The target was the beta subunit of casein kinase II, the kinase's regulatory subunit, from a budding yeast of the Saccharomycetales.

Target sequence: MNISNDLESNSSEEMDSWISQYCSIFGHDYFVEVAPEFIEDDFNLTGLSSVVPFYREALDVILDLEPEVPIKVSNVPLVEHAAQLLYGLIHARFILTKQGYHLMAEKYEQKVFGTCPRYYCEGMRLIPIGRYDQTGIETVRLYCPCCNDIYLPSSSRYLNIDGAFFGTSFAGLFIKMFPEIERQCQQRLNKQYELKLFGFRINERAASGPRMKWLRQVPRTKEEIEEFDKCEFELPQDDYREDTERDEHDGSESVMSIAQEEEEQ

Starting nanobody sequence: EVQLVESGGGLVQPGGSLRLSCAASGFMFFHYAMSWVRQAPGKGLEWIGRILPLGIFDYNPSLQSLVTISRDNSKNTLYLQMNSLRAEDTATYYCARPKGRASDELAYWGQGTTVTVSS

The predicted pose of the binder on its target:
Amino acid sequence: MNISNDLESNSSEEMDSWISQYCSIFGHDYFVEVAPEFIEDDFNLTGLSSVVPFYREALDVILDLEPEVPIKVSNVPLVEHAAQLLYGLIHARFILTKQGYHLMAEKYEQKVFGTCPRYYCEGMRLIPIGRYDQTGIETVRLYCPCCNDIYLPSSSRYLNIDGAFFGTSFAGLFIKMFPEIERQCQQRLNKQYELKLFGFRINERAASGPRMKWLRQVPRTKEEIEEFDKCEFELPQDDYREDTERDEHDGSESVMSIAQEEEEQ
Amino acid sequence: EVQLVESGGGLVQPGGSLRLSCAASGFMFFHYAMSWVRQAPGKGLEWIGRILPLGIFDYNPSLQSLVTISRDNSKNTLYLQMNSLRAEDTATYYCARPKGRASDELAYWGQGTTVTVSS
Repeated sequence: MNISNDLESNSSEEMDSWISQYCSIFGHDYFVEVAPEFIEDDFNLTGLSSVVPFYREALDVILDLEPEVPIKVSNVPLVEHAAQLLYGLIHARFILTKQGYHLMAEKYEQKVFGTCPRYYCEGMRLIPIGRYDQTGIETVRLYCPCCNDIYLPSSSRYLNIDGAFFGTSFAGLFIKMFPEIERQCQQRLNKQYELKLFGFRINERAASGPRMKWLRQVPRTKEEIEEFDKCEFELPQDDYREDTERDEHDGSESVMSIAQEEEEQ
Repeated sequence: EVQLVESGGGLVQPGGSLRLSCAASGFMFFHYAMSWVRQAPGKGLEWIGRILPLGIFDYNPSLQSLVTISRDNSKNTLYLQMNSLRAEDTATYYCARPKGRASDELAYWGQGTTVTVSS
């Protein structure tokens, strides 16, 4: 049997192109295929040569170009890593372009990034986000525009994707450029399960009563933390650590004393 | 120039396993898709499968359960693992490289390594 170069419905008649292969790897379906024209414009790559080792070699790999000087076999793993790093950083810039965020919109429509786990978000589609634009700090997160919270990907296949490959700006831009997302969120906003005690709803925002704001405060500034640490009396423990990346909703909270309010469920 | 040298063939009993290697030189191995092809005595060429530079693979459906192709780009080496071998797997096994990076026409071939499956 001979291998044929037959074209399929796939837009990449170059299923052999580095970009197409990279985006086709198991667990890489979060990425879009960056247009080669974007990469070939040096303006779009400003500053990356100082961040990515083996920059020229990596760029040649991404663009399927033969290098001018043969790459030593001992350097191949370093160049392969550099190509993946460079592609991720280029990807983060590309998805901010009109072409890029429209390709991301296709994946969004197909629920590639999954849906929000909160019941009251009613399956709101998630948007990839990096909390940092620097590589090597944190893996990708998934942002819900309805509850304004971030989540880990539910599948382990995505746990090695650097958040910097999506960056800090994409989610905000995407939501601004697709207003129907906000309209869908409006149908879901302000839905929360309200705890009850003896048939009464607990008003967590009452000015007076057992859930007073000062009783639930935790130290946040350095000065406040130092004052708290000097306390000779044991205080109730709350989940107040600043290094936690989770929403405060994840922390355990003291149940307030009863605050009465006239609200329907 | 482009050289492909297969090794690891030999006599193996039915039900046995064998791992073939292909040493590549004279080109930038990590840039190319690489293929395995076999030819049983008195028969035509049978494509086994290929592996792309980033490790995506594509197998002949009739052989998919019997073979595993892998590559080590840092050693310029292509591998074929065969398991549960049968007498009909007796063949000369070739590694091959396409004419160019964008071509699926196999133009560069090794000399082959012979696998004989016999009691």

The site combined helices and loops. One target helix presented Trp18, Gln21, Tyr22 and Ile25, following an acidic stretch around Met15. Another carried Val76, Val79 and Glu80, following a loop that mixed acidic Asp64 and Glu66 with nonpolar Pro67, Pro70 and Ile71. The starting nanobody laid CDR2 against the first helix and CDR1 across the second helix and its loop, while CDR3 reached target Asp64.

All structures and binding changes here were computed from models, and none was measured.

## Mutant 1: M28L and D104T

Swapping in M28L and D104T left the nanobody a far weaker predicted binder. Met28 in CDR1 had rested on target Pro67, Pro70 and Ile71, whereas Asp104 in CDR3 only grazed target Ser4. The mutant could not be placed reliably. Branched leucine may fit that loop less well than flexible methionine, but neither substitution was tested alone.

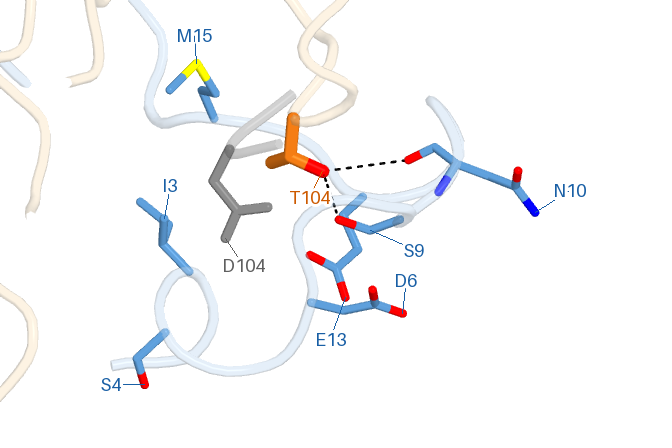
D104T is shown near target Ser4, Glu13 and Met15, with the old side chain gray, the new one orange and target residues blue. Here and below, any dashes link polar atoms that lie close in one sampled model; the discussion ignores those that don't recur across predictions.

## Mutant 2: I56H and D104I

The computed verdict on I56H with D104I was essentially unchanged binding. In CDR2, His56 kept isoleucine's contacts with target Gln21 and Ser24 and added a hydrogen bond to the Gln21 backbone. Binder Ile104 settled against target Glu13 and Met15. The pose shifted, bringing binder Phe30 onto target Val79 and Glu80, and binder Ala33 onto Met15. The contacts did not explain why these additions brought no benefit, and the starting design remained the current lead.

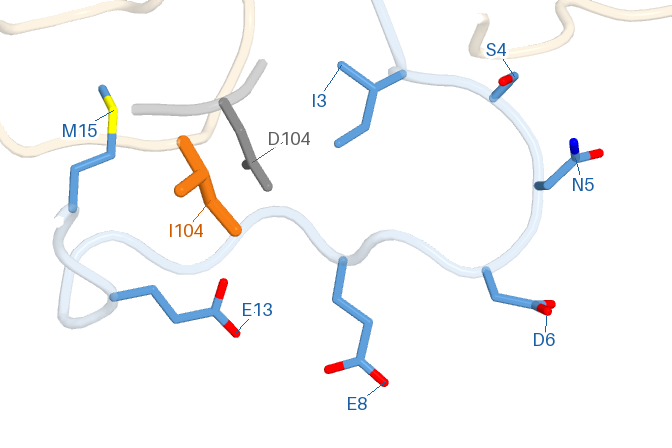
D104I is shown with target Ser4, Glu13 and Met15.

## Mutant 3: L54Y

In the model, L54Y appeared to compromise binding severely. Leu54 in CDR2 had nestled among target Trp18, Gln21, Tyr22 and Ile25, its backbone hydrogen-bonded to Gln21. With tyrosine, no dependable pose emerged. The larger ring and its polar hydroxyl were probably hard to accommodate on this largely hydrophobic helix face.

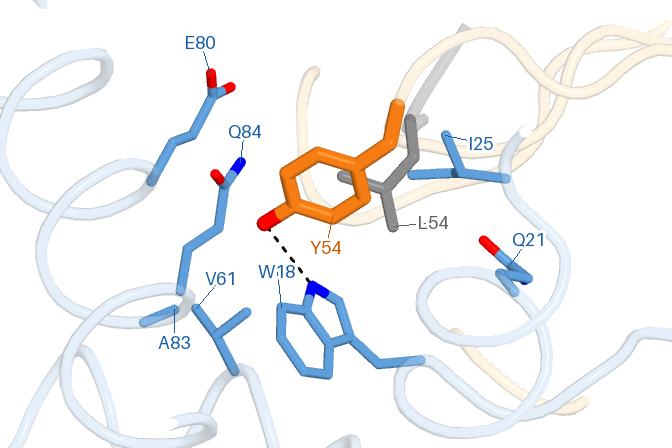
L54Y is shown among target Trp18, Gln21, Ile25 and Glu80.

## Mutant 4: L54V, R101Y and D104T

Introducing L54V, R101Y and D104T made predicted binding far weaker. Valine shortened the binder side chain facing target Trp18 and Ile25, and tyrosine removed the charge with which CDR3's Arg101 had formed a salt bridge to target Asp64. Either loss could have mattered more than the peripheral change at binder position 104, but there was no trustworthy pose to inspect.

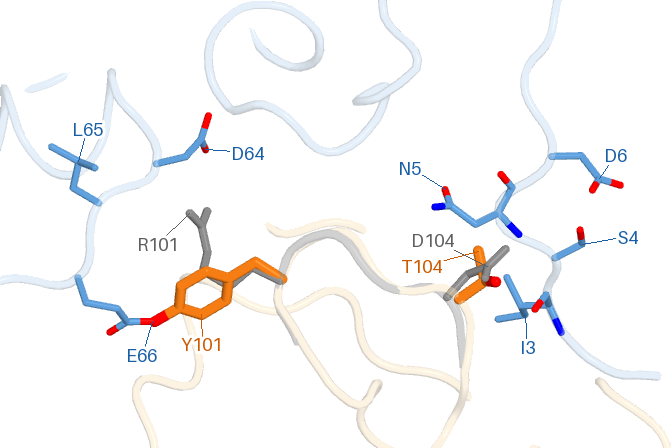
R101Y and D104T are laid onto the earlier pose, near target Ser4, Asp64 and Glu66.

## Mutant 5: S35Y and A102R

The verdict on S35Y with A102R was improved predicted binding. Neither Ser35 in CDR1 nor Ala102 in CDR3 had held a steady contact. Now binder Tyr35 leaned on target Met15, while binder Arg102 hydrogen-bonded to the Met15 backbone, lay against target Ser17 and formed a salt bridge with Asp64. The binder's Phe30 and Ala33 also gained packing. A long cation plausibly suited this acidic surface, although the credit belonged to the pair. This mutant became the current lead.

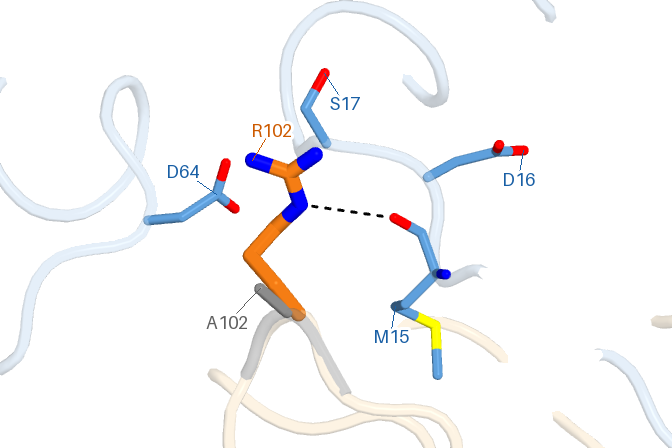
A102R is shown with target Met15, Asp16, Ser17 and Asp64, the old binder laid onto the new pose.

## Mutant 6: Y32G, Y35A and S103F

Together, Y32G, Y35A and S103F appeared to damage modelled binding badly. They stripped CDR1 of Tyr32, which had hydrogen-bonded to target Glu66, and Tyr35, which had covered target Met15. They also put a bulky ring at CDR3 position 103, where serine had merely brushed Met15. No convincing complex resulted, so lost contacts, a looser loop and crowding all remained possible causes.

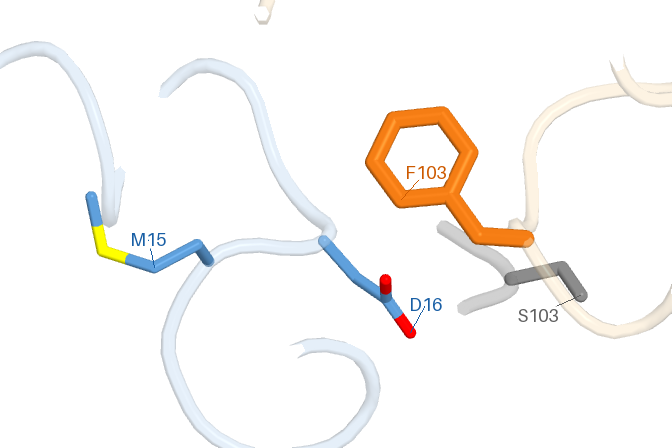
S103F is shown beside target Met15 and Asp16.

## Mutant 7: F30L

F30L alone left a far weaker binder in the prediction. Phe30 in CDR1 had spanned target Val61, Ile71, Val76, Val79 and Glu80, and the leucine mutant found no reliable placement. Since leucine is also hydrophobic, this patch seemed to need the breadth and flatness of the ring.

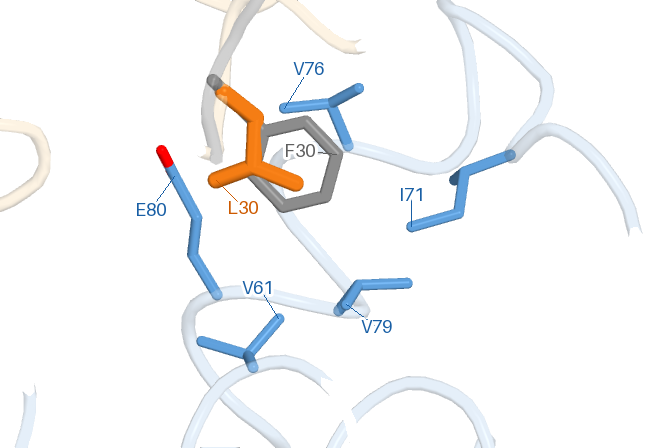
F30L is shown among target Val61, Ile71, Val76, Val79 and Glu80.

## Mutant 8: M28K and L106S

For M28K with L106S, the computed verdict was greatly reduced binding. Lysine brought a charge to where binder Met28 had met target Pro67, Pro70 and Ile71, and serine replaced the CDR3 leucine that had touched target Leu7. Both traded nonpolar packing for polar groups, a likely cost, though the mutant's pose was too uncertain to confirm it.

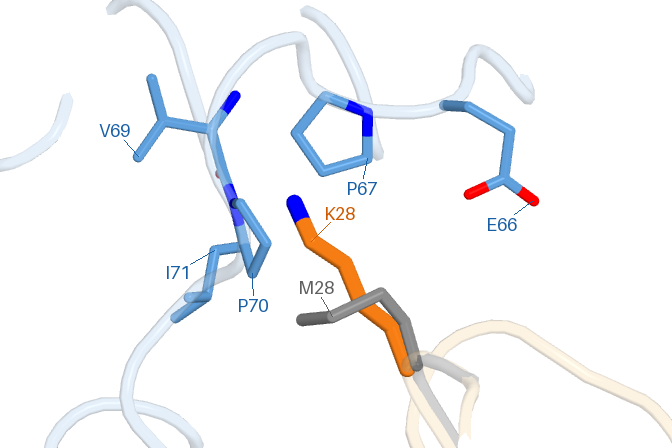
M28K is laid onto the earlier pose, beside target Pro67, Pro70 and Ile71.

## Mutant 9: P53Y

P53Y appeared to weaken predicted binding sharply. Pro53 in CDR2 had scarcely reached target Gln21. Tyrosine packed against target Trp18 and Gln21 and hydrogen-bonded to Asp64 and the backbones of Asp16 and Trp18. Elsewhere, framework Trp47 gained target Asp6, and binder Tyr35 lost Met15. These richer contacts did not explain the result; strain from fitting the ring was one possibility.

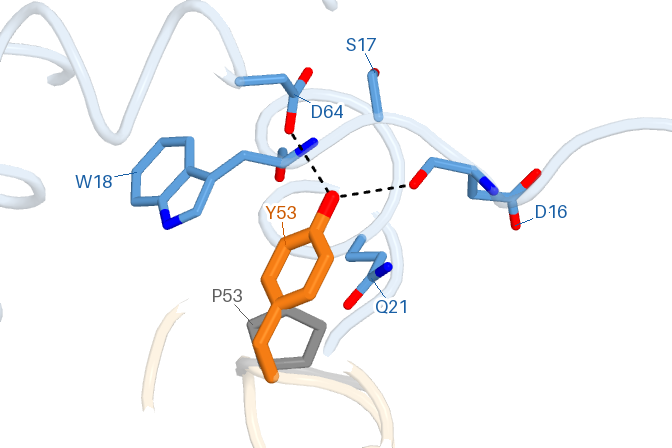
P53Y is shown with target Asp16, Trp18, Gln21 and Asp64.

## Mutant 10: H31L

Swapping in H31L produced a far stronger predicted binder. His31 in CDR1 had contacted target Val61 and Pro67. Leucine kept only Pro67, while binder Arg101 gained packing on Val61. A nonpolar side chain may have suited the proline better and left the arginine room to settle. H31L joined S35Y and A102R in the current lead.

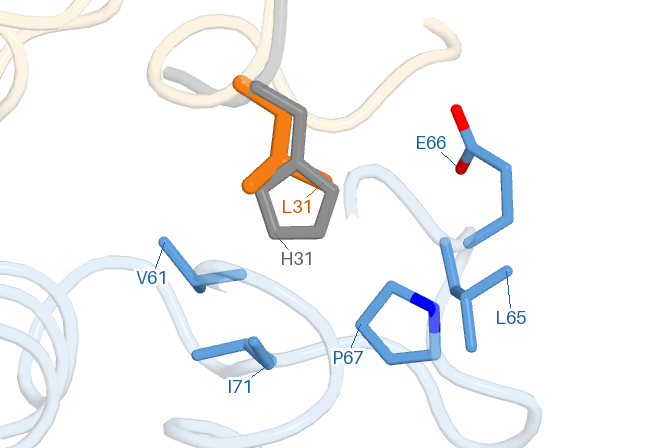
H31L is shown with target Val61, Glu66, Pro67 and Ile71.

## Mutant 11: Y35D, S103R and L106F

The modelled verdict on Y35D, S103R and L106F was much poorer binding. Binder Tyr35 had rested on target Met15, while CDR3's Ser103 and Leu106 had skimmed target Met15 and Leu7, respectively. None of their replacements held a steady contact. In the shifted pose, binder Leu31 left target Pro67, and binder Arg101 gained target Glu14 but lost hydrogen bonds to the Asp60 and Val61 backbones. Some of the cost therefore probably arose away from the substitutions.

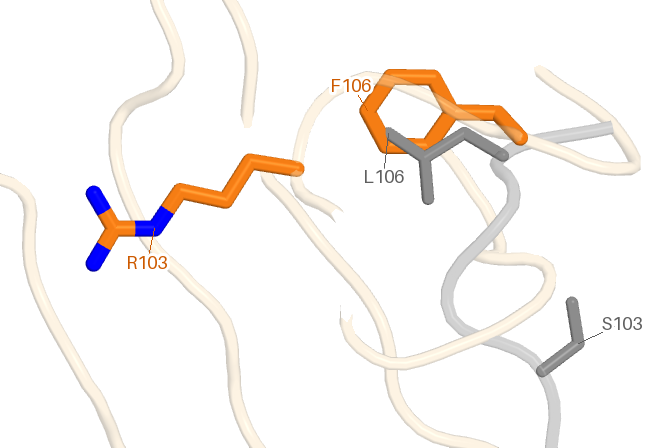
S103R and L106F are shown with the old binder laid onto the new pose and no target residue close enough to draw.

## Mutant 12: I56V, R101K and E105D

I56V, R101K and E105D appeared to compromise computed binding. The smaller Val56 in CDR2 kept target Gln21 but lost Ser24 and Ile25. Binder Arg101 had hydrogen-bonded to the target backbone at Asp60, Val61 and Leu65 and paired with Asp64; lysine bonded to the Asp64 and Leu65 backbones and paired with Glu66 instead. In CDR3, Asp105 gained a hydrogen bond to target Ser4 but approached the like charge of Glu8. Each conservative change thus carried a plausible cost.

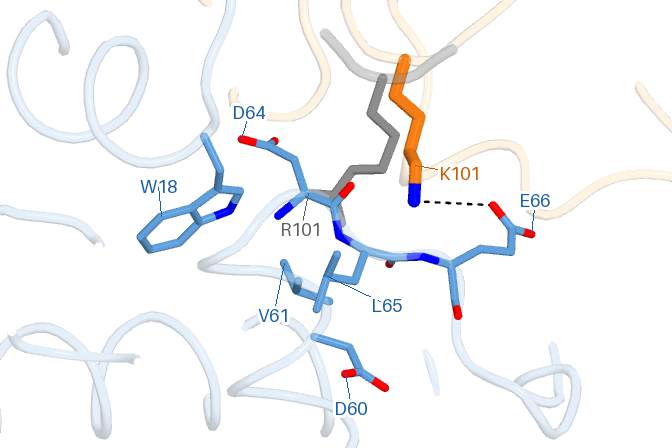
R101K is shown with target Asp60, Val61, Asp64, Leu65 and Glu66.

## Mutant 13: F30S, P53Y and D104T

With F30S, P53Y and D104T, the nanobody was expected to bind far more weakly. Binder Ser30 offered only a hydrogen bond to target Glu80 in place of the ring's broad packing. Binder Tyr53 made the same contacts as in mutant 9, and Thr104 bonded to the backbone of target Glu13. The pose moved, pulling the binder's Met28 and Leu31 off target Pro67. The result agreed with the earlier single substitutions at positions 30 and 53.

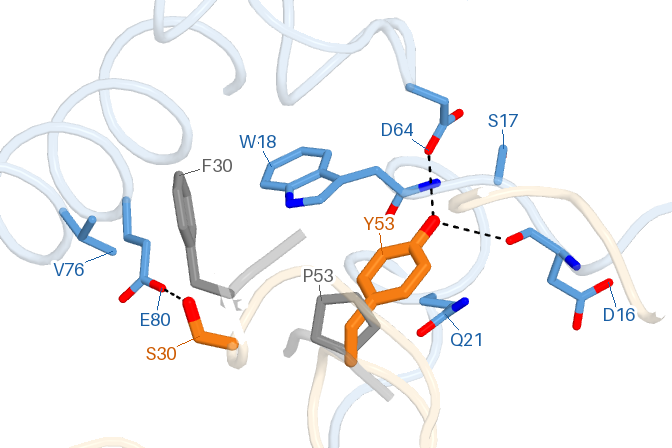
F30S and P53Y are shown with target Trp18, Gln21, Asp64, Val76 and Glu80.

## Mutant 14: Y32H and S103M

The verdict on Y32H with S103M was reduced predicted binding. Binder His32 preserved the hydrogen bond to target Glu66 but not tyrosine's packing against it, and Met103 in CDR3 found no steady partner. Despite some gains elsewhere, binder Arg102 lost its hydrogen bonds to target Met15, and binder Ile56 lost Ile25. Either the smaller ring or a disturbed CDR3 could have been responsible.

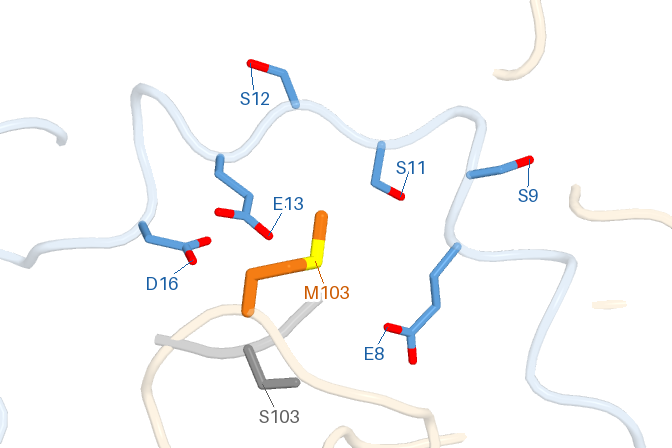
S103M is shown near target Ser11, Ser12, Glu13 and Asp16.

## Mutant 15: Y35E, P53E and D104V

Y35E, P53E and D104V appeared to boost modelled binding. Binder Glu53 packed against and hydrogen-bonded to target Gln21, despite lying near the like charge of Asp64. Binder Val104 rested on target Glu13 and Glu14, where removing an aspartate may have eased repulsion. Binder Glu35 only grazed target Met15, suggesting that tyrosine's packing there was dispensable in this setting. The binder's Arg102 also moved a hydrogen bond from the target's Met15 backbone to that of Asp16. No single substitution could be credited, and all three entered the current lead.

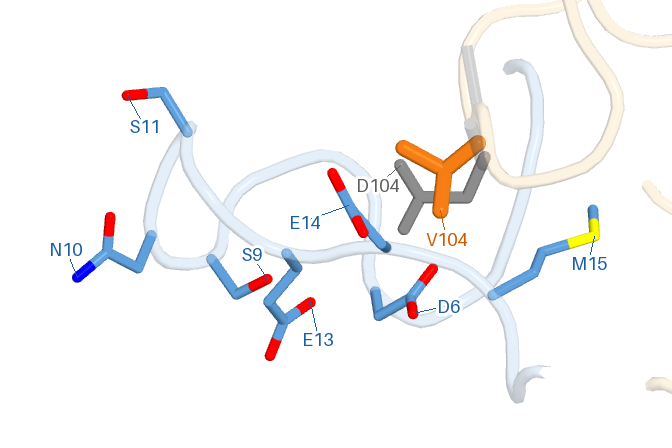
D104V is shown with target Glu13, Glu14 and Met15.

## Mutant 16: L31T and I56Y

Putting in L31T and I56Y left a weaker predicted binder. Binder Thr31 gave up leucine's contact with target Pro67 and only brushed Val61. Binder Tyr56 retained target Gln21, Ser24 and Ile25 and added hydrogen bonds to their helix backbone, but binder Glu53 lost its side-chain hold on Gln21. Lost nonpolar packing at position 31 would fit the H31L result, though it was not isolated here.

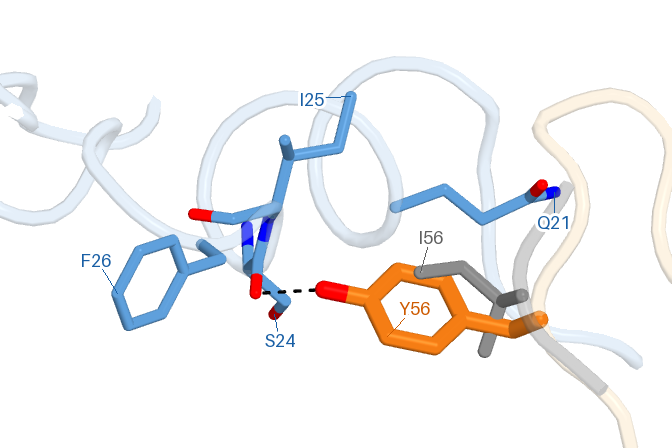
I56Y is shown with target Gln21, Ser24, Ile25 and Phe26.

## Mutant 17: F30N and L54Y

The computed verdict on F30N with L54Y was greatly reduced binding. Binder Asn30 hydrogen-bonded to target Glu80 but abandoned Ile71, Val76 and Val79. Binder Tyr54 kept leucine's packing partners and bonded to target Trp18, Glu80 and Gln84. The pose shifted, and binder Met28 slid from target Pro67 and Pro70 onto Val76. The new polar contacts apparently could not replace the original hydrophobic fit.

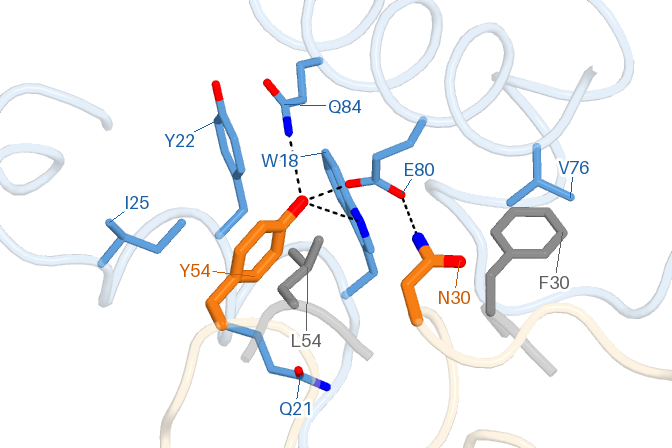
L54Y and F30N are shown with target Trp18, Gln21, Ile25, Val76, Glu80 and Gln84.

## What the target wanted

The best design was mutant 15, carrying H31L, S35E, P53E, A102R and D104V relative to the starting nanobody, and it was predicted to bind far better than that start.

Final sequence: EVQLVESGGGLVQPGGSLRLSCAASGFMFFLYAMEWVRQAPGKGLEWIGRILELGIFDYNPSLQSLVTISRDNSKNTLYLQMNSLRAEDTATYYCARPKGRRSVELAYWGQGTTVTVSS

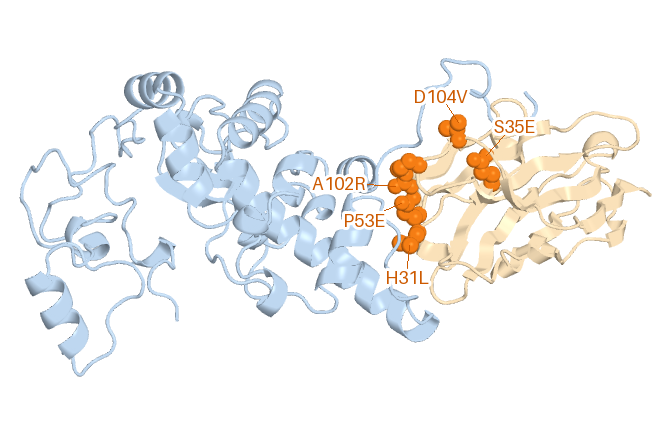
The final complex is shown with the target pale blue, the binder pale orange and side chains that differ from the start as orange spheres.

The predictions favored closely fitted hydrophobic anchors on the binder: aromatic Phe30 against target Ile71, Val76 and Val79, Leu54 against target Trp18, Tyr22 and Ile25, and Leu31 on target Pro67. Single substitutions supported each of these. Combined substitutions suggested keeping the binder's flexible Met28 on the target prolines, Tyr32 on target Glu66 and Ile56 along the Gln21 helix.

In CDR3, the favored arrangement had arginines at 101 and 102, engaging target Asp64 and the target backbone, with a small nonpolar residue at 104 beside the acidic loop. Glutamate was accommodated at binder positions 35 and 53, though only tested as part of a group.

The predictions disfavored smaller or polar residues at binder position 30, tyrosine at 53 or 54 and, less certainly, charge at 28 or replacement of Arg101. Added hydrogen bonds did not rescue mutants that pulled CDR1 off its nonpolar patch.